# Side-chain swaps in a minibinder against a Corallococcus acetyltransferase

The target is an acetyltransferase from Corallococcus.

Target sequence: MSMISVTLPLPIVPAPFRVRVFTPEDMDGVIALYSHPEVARSLNFTVPVPRETLHQKLTGDLEAMRQGKGIRWVLSKDEDPTPLGYLTLFNWSQKDRRAEVGYMVGRSVWGQGVMTGILPALIRFGFEQLNLHRIEGMVNVRNTASYKALTRAGFQQEGVMRGYQADGNGGGFNDIILLALLEDAWRASVAT

Starting binder: IIAGFVPFVFGLPETTVVKTVSETPTREIYDVVVPGETDEDAKRYTVTMRLEENSSTLTMRER

Co-folded model of the target and the binder:
């Protein structure tokens, strides 16, 4: 009887950061990240966000991973396992070789350029380990920091989806920017 | 946790059925069936997944 072993690695992130696969043991720590009012608002949650809403979201994320629809990781720093971020490649279509990138970092590390070092690791994982052709990003038009992080990483804006998302706190609707990065552009950029 | 990645990881068809039959915090075992034209043509595997410090290792054995 022959046996075949395959290793699915983690995204390679710069020191002092570490990543691990999101597991049920991380539930409370990740809920704590989302519960900060500024973080919750930036992600379009009703503020204050109910704990049950976050628990249901994260339970759904675990099920999506079991179904092969995406991967979630927890970001931490040094030897402290406390979550500092929640990272994902999701809406994965193996047939279309496409996924969406998502990320959030806790309030304590805002303004420190954390995603500048982390986002390239997610992109590389998607193209090299998941055989993607296309990675998408979606950003609220008001989220200038995320827009700059994506464009700096080589994403190109493809359009604005007007009124795409009901505002969690205001009763109106948000315009969302669609950005994408294609495999050939990414490979050309890292070859230099 | 990552049962849905088994067909991708081993290059199996999209029709592959994966069922988790055992799980611990660091180890899962899957029954994997690749359907054929008939039940006699089906290929069956056991896959063991282990969470390690820097990776997940999956080992597939034909039954």
């Amino acid at each position: 009887m022959s046996m075949i072993s395959v290793t699915l690695p983690l995204p390679i992130v710069p020191a002092p950061f570490r990543v691990r696969v999101f597991t049920p043991e991380d539930m409370d720590g990740v809920i704590a990240l989302y519960s900060h009012p500024e973080v919750a608002r930036s992600l379009n949650f009703t503020v204050p966000v109910p704990r049950e809403t976050l628990h249901q979201k994260l339970t759904g994320d675990l099920e999506a991973m079991r179904q092969g629809k995406g991967i979630r990781w927890v970001l931490s720093k040094d030897e402290d396992p406390t979550p500092l971020g929640y990272l994902t490649l999701f809406n994965w279509s193996q047939k279309d070789r496409r996924a969406e990138v998502g990320y959030m970092v806790g309030r304590s590390v805002w303004g420190q350029g954390v995603m500048t070092g982390i986002l390239p690791a997610l992109i590389r994982f998607g193209f090299e380990q998941l055989n993607l052709h296309r990675i998408e990003g979606m950003v609220n038009v008001r989220n200038t920091a995320s827009y700059k992080a994506l464009t700096r990483a080589g994403f190109q804006q493809e359009g604005v989806m007007r009124g795409y998302q009901a505002d969690g706190n205001g009763g109106g609707f948000n315009d969302i920017i669609l950005l994408a990065l294609l495999e050939d552009a990414w490979r050309a950029s890292v070859a230099t | 946790i990552i049962a849905g990645f088994v067909p991708f990881v081993f290059g199996l068809p999209e029709t592959t059925v994966v069922k988790t039959v055992s799980e611990t915090p660091t180890r899962e075992i899957y029954d994997v069936v690749v359907p054929g034209e008939t039940d006699e043509d089906a290929k069956r595997y056991t896959v063991t997944m282990r969470l390690e410090e820097n990776s997940s290792t999956l080992t597939m054995r034909e039954r």

All structures and binding changes here are computed by a model that evaluates predicted interfaces, and none is measured.

## The binder's helix and pairing strand

Round 1. With the starting binder as the template, what does F8Y do in the first helix?

Result: Predicted affinity is about the same. Binder Phe8 rests against target Trp92, Gln94, Gln129, Leu130 and Asn131. Tyrosine keeps much of this packing and hydrogen-bonds to the Gln129 backbone, apparently an even trade, so the template keeps Phe8.

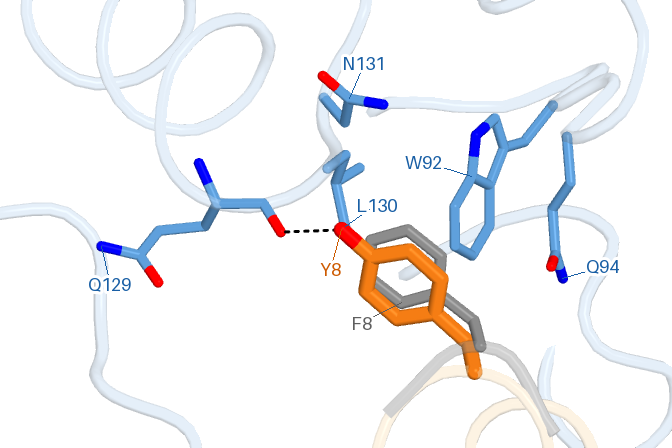
F8Y, with the old side chain in gray, the new one in orange, and target Trp92, Gln94, Gln129, Leu130 and Asn131 in blue. Here and below, any dashes link polar atoms that lie close in one sampled model; the description keeps to bonds found in a majority of the models.

Round 2. How does R61T fare on the fourth strand, which pairs with the target's backbone?

Result: The ranking hardly moves. Binder Arg61 lies against target Met1 and Met3, while threonine reaches only Met1, suggesting that this Met3 contact is dispensable.

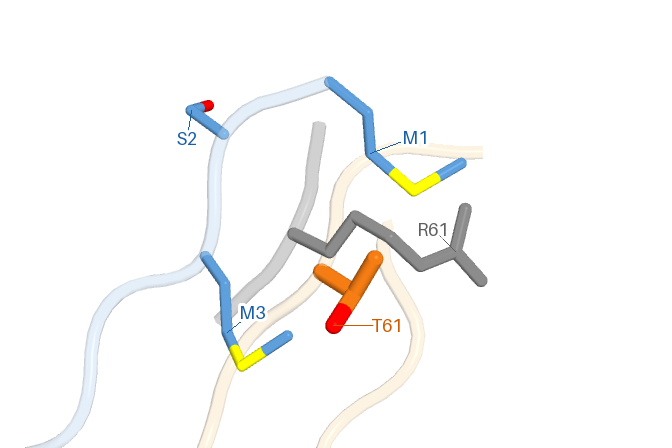
R61T beside target Met1, Ser2 and Met3.

Round 3. What follows from A3D+G4N+F5Y in the helix?

Result: Predicted affinity decreases. In the template, Ala3 grazes target Arg66, Gly4 forms a backbone hydrogen bond with it, and Phe5 nestles among target Gly68, Gly70, Ile71, Trp92 and Leu130. The variant cannot be placed reliably on the target. A hydroxyl may suit that largely nonpolar pocket poorly, but no single swap can be blamed.

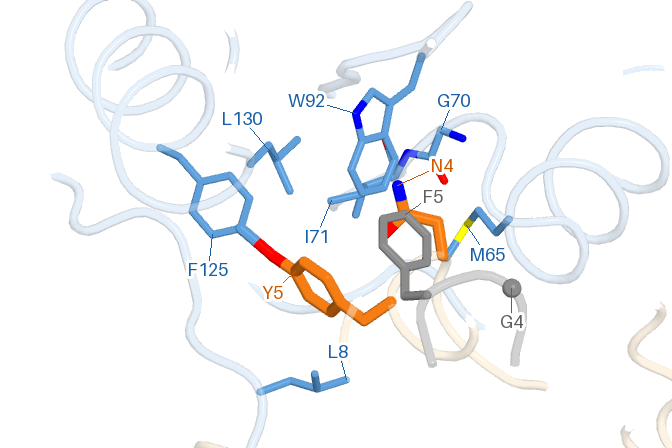
F5Y and G4N, with target residues including Met65, Ile71, Trp92 and Leu130.

Round 4. What does G4A do alone?

Result: It is disfavored by the calculation. Adding just a methyl group to binder Gly4 leaves the binding geometry uncertain. The close backbone approach to target Arg66 may be easiest for glycine.

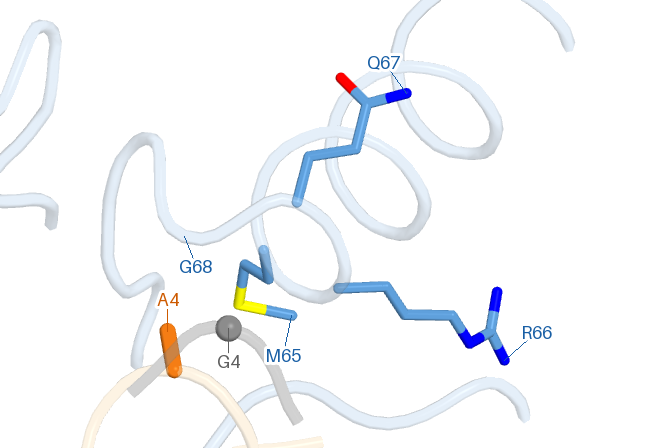
G4A near target Met65, Arg66, Gln67 and Gly68.

Round 5. How does V9Y+E14W+T59M compare with the template?

Result: It ranks worse. Binder Val9 in the helix touches target Val6, binder Glu14 in a loop skims target Lys95, and binder Thr59 in the strand meets target Met3 and hydrogen-bonds to Ser5. Every replacement is bulkier, but without a dependable model of the complex the cause stays open.

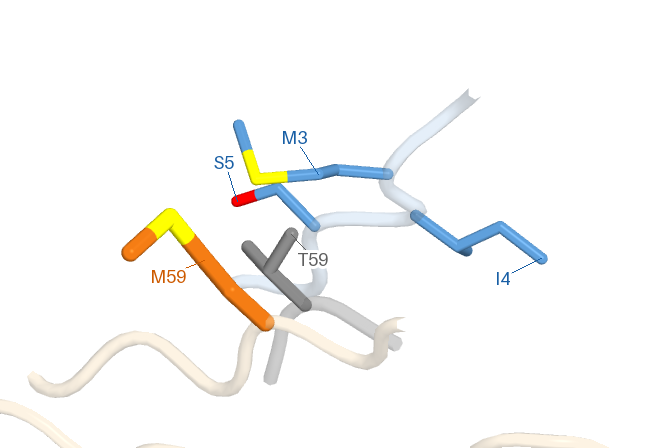
T59M beside target Met3, Ile4 and Ser5.

## Along the target's N-terminal strand

Round 6. What happens with R61V?

Result: Predicted affinity is essentially unchanged. Valine contacts target Met1 and Met3 as arginine does, so binder position 61 seems not to need a positive charge. The starting binder remains the template.

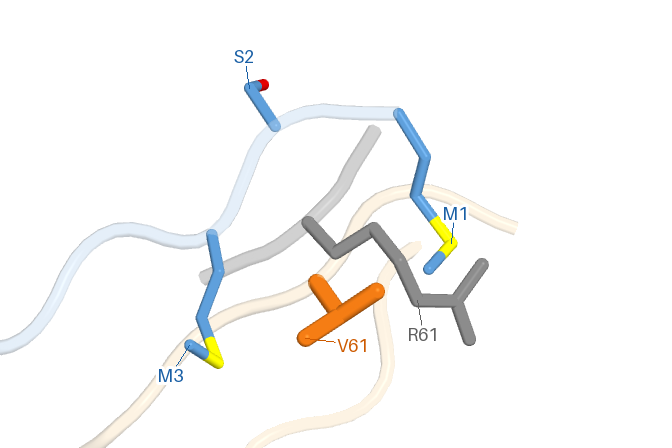
R61V with target Met1, Ser2 and Met3.

Round 7. What does L58F do in the middle of the pairing strand?

Result: Predicted affinity increases greatly, and this variant becomes the template. Binder residue 58 keeps its backbone hydrogen bond to target Val6, and the contact changes lie elsewhere. Binder Phe5 now reaches target Leu8, binder Ile1 meets target Pro24, and binder Thr57 hydrogen-bonds to target Thr7, while binder Phe8 loses its packing with target Gln129. The larger ring may fill space so that both helix and strand seat better.

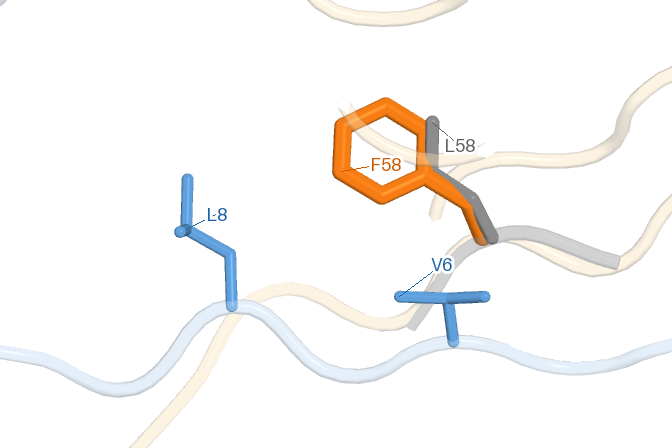
L58F next to target Val6 and Leu8.

Round 8. How does S55G, at the start of that strand, affect the ranking?

Result: The variant ranks far better and is the new template. Serine and glycine alike only brush target residues Thr7 to Leu10. Binder Arg61 gains contact with target Met3, while backbone hydrogen bonds from binder Asn54 to target Leu10 and from binder Glu62 to target Ser2 disappear. These contacts do not explain the gain; perhaps glycine eases the turn into the strand.

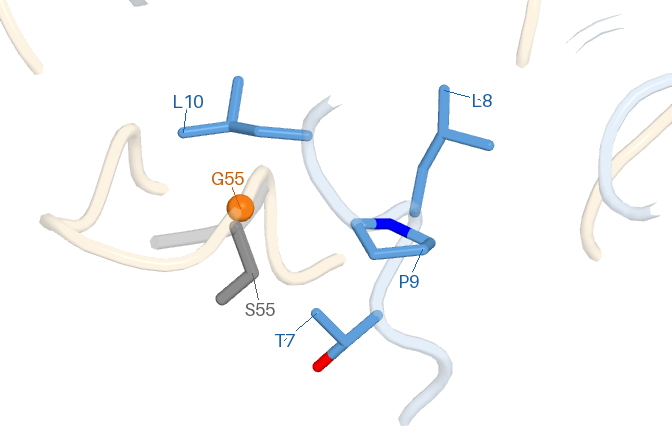
S55G alongside target Thr7, Leu8, Pro9 and Leu10.

Round 9. What is the effect of T57V?

Result: The calculation is indifferent, and the template keeps Thr57. Valine, similar in shape, replaces the hydrogen bond to target Thr7 with packing that appears to serve equally well.

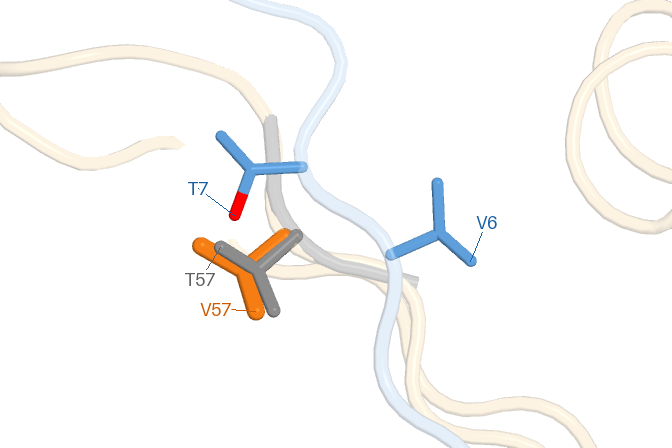
T57V facing target Val6 and Thr7.

## Around the target's loops

Round 10. What does I1Y do at the binder's N-terminus?

Result: Predicted affinity stays level. Both residues lean on target Thr23 and Pro24 and form a backbone hydrogen bond with target Arg66, so the ring adds nothing evident.

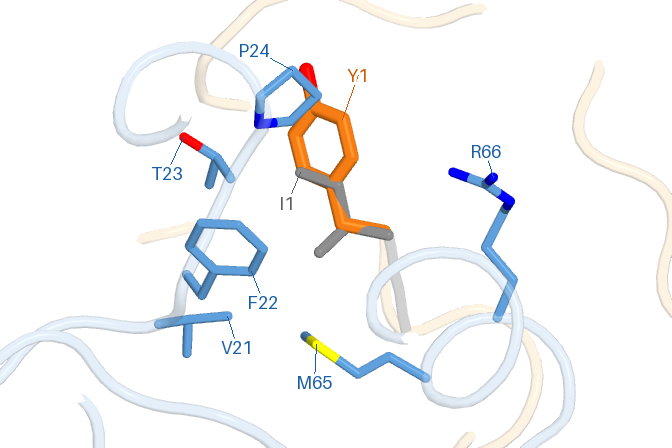
I1Y among target residues including Thr23, Pro24 and Arg66.

Round 11. How does the helix swap G4E fare?

Result: Predicted affinity is lower. Binder Glu4 keeps the backbone hydrogen bond to target Arg66 and adds packing against Arg66 and Gln67, so the contacts alone do not explain the loss. Together with G4A, this suggests that a side chain here costs more than its contacts return.

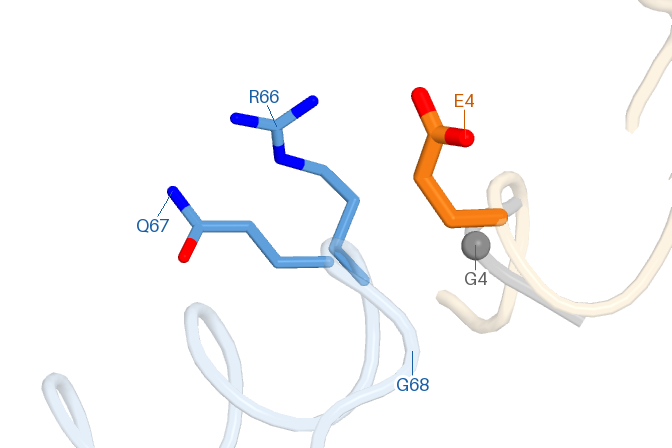
G4E beside target Arg66, Gln67 and Gly68.

Round 12. What about N54D, in the loop before the pairing strand?

Result: It ranks about the same, leaving the round 8 template in place. Binder Asn54 has only glancing contact with target Pro9 and Leu10. Aspartate is similarly peripheral, which may be why its charge matters little.

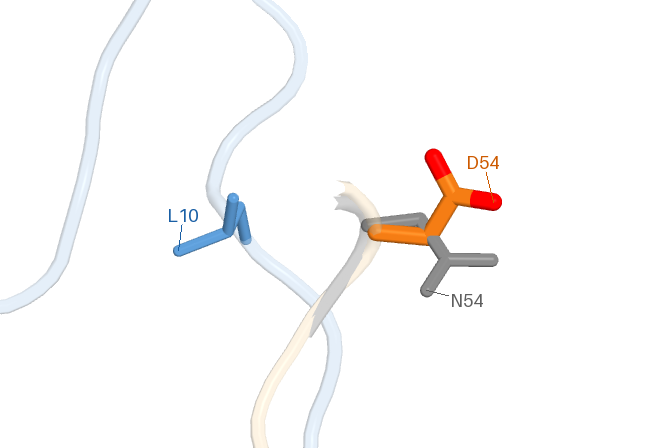
N54D near target Leu10.

## The target's strand and the Trp92 patch

Round 13. What does I2L+V9L+T57V do?

Result: The combination is favored by the calculation and becomes the template. Binder Val9 had only slight contact with target Val6, whereas Leu9 packs against target Val6 and Leu8. Binder Leu2 remains marginal near target Met65, and binder Val57 gives up the hydrogen bond to target Thr7. Elsewhere, binder Phe8 gains target Asn131 and binder Ile1 loses target Pro24. Since T57V alone was neutral, the longer nonpolar reach of Leu9 is a plausible contributor, though no variant isolates it.

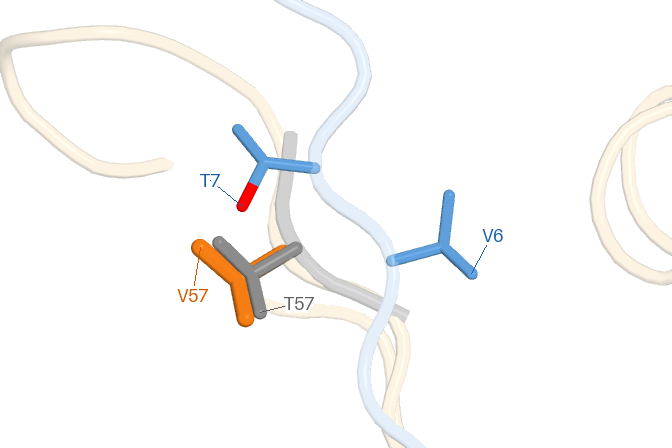
T57V with target Val6 and Thr7.

Round 14. How does the strand respond to T59Y?

Result: Predicted affinity barely changes, and binder Thr59 stays. Tyrosine retains contact with target Met3 and lies against target Ser5 instead of hydrogen-bonding to it, so packing may offset the lost bond.

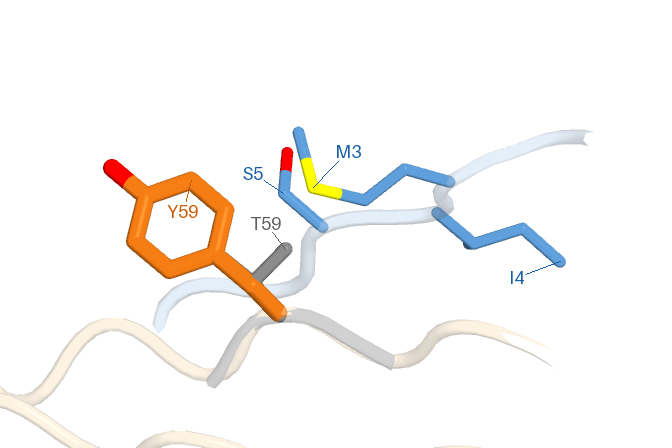
T59Y across from target Met3, Ile4 and Ser5.

Round 15. What is the outcome of F8W+G55S+S56M?

Result: Predicted affinity decreases sharply. Binder Trp8 stays on the target's Trp92 patch but loses Asn131. Binder Met56 keeps its backbone bond to target Leu8 and packs against target Leu8 and Val21, which lose their contacts with binder Phe5 and Leu51, respectively. Methionine may be displacing these neighbors, and G55S reverses the strongly favored swap of round 8, but the effects cannot be separated.

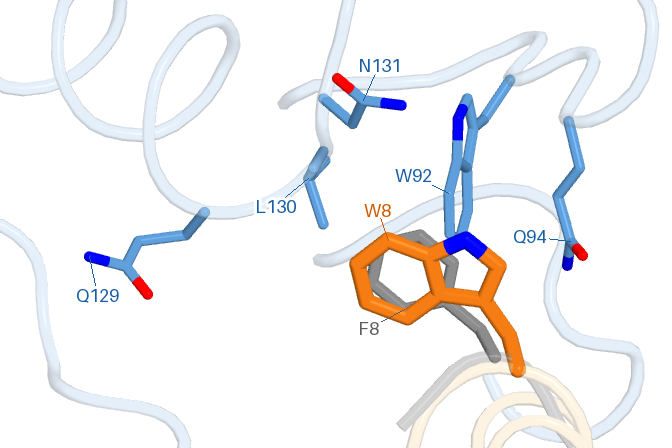
F8W with target Trp92, Gln94, Gln129, Leu130 and Asn131.

Round 16. What does F8T do?

Result: The swap is expected to hurt. Binder Thr8 touches target Trp92 and hydrogen-bonds to Gln94, but no longer covers Gln129, Leu130 or Asn131. Binder Leu51 also loses target Val21. A small polar group seems a poor substitute for a broad ring here.

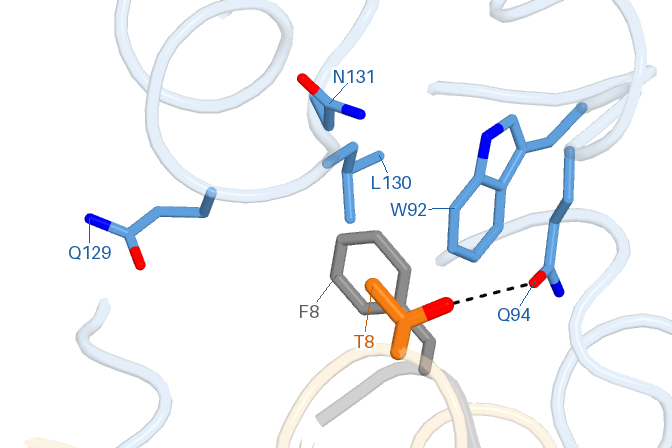
F8T near target residues including Trp92, Gln94 and Leu130.

Round 17. How does T59I compare with the template?

Result: It ranks far worse. Binder Ile59 loses the packing with target Met3 and the hydrogen bond to Ser5, and its backbone bonds to target Val6. Binder Gly55 now bonds to target Val21 and binder Ser56 meets target Leu10, while binder Ile1, Phe5 and Leu9 lose target Thr23, Leu8 and Val6, respectively. This suggests that the strand slips out of register. Tyrosine also gave up the Ser5 bond without penalty, so that loss alone is an unlikely cause.

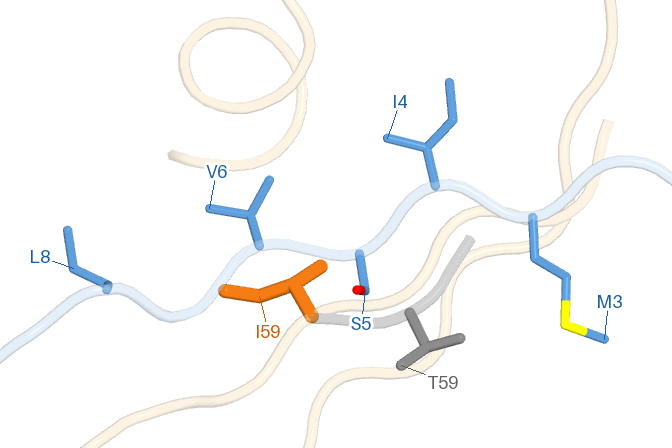
T59I with target Met3, Ile4, Ser5, Val6 and Leu8.

## What this target wants from a binder

The best design is the round 13 template, carrying I2L+V9L+S55G+T57V+L58F. Its predicted affinity is far higher than that of the start, and its interface is modelled with confidence.

Final binder: ILAGFVPFLFGLPETTVVKTVSETPTREIYDVVVPGETDEDAKRYTVTMRLEENGSVFTMRER

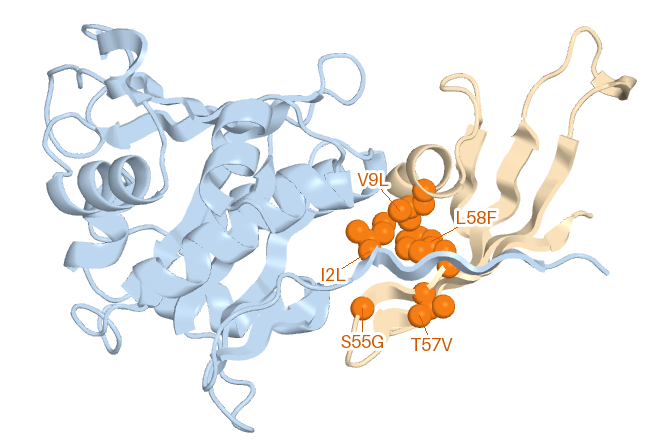
The final complex, with the target in pale blue, the binder in pale orange, and side chains that differ from the start as orange spheres.

The predictions favor a binder strand held in register, with Ser56, Phe58 and Met60 pairing through their backbones with target Leu8, Val6 and Ile4. Phenylalanine at binder position 58 and glycine at 55 bring the largest computed gains. Position 59 accepts threonine or tyrosine, but isoleucine is strongly disfavored.

In the binder's helix, the predictions favor glycine at 4 next to target Arg66, and phenylalanine or tyrosine at 8 against target Trp92 and Leu130. The best design also keeps Phe5 in the pocket by target Ile71, and sets nonpolar Leu9 and Phe10 against the target's strand, though these positions are not tested singly.

Binder positions 1, 54, 57 and 61 tolerate the swaps tried. The calculation argues against adding a side chain at 4, replacing the ring at 8 with a small polar group, or gaining new contacts at the expense of the existing helix packing and strand pairing.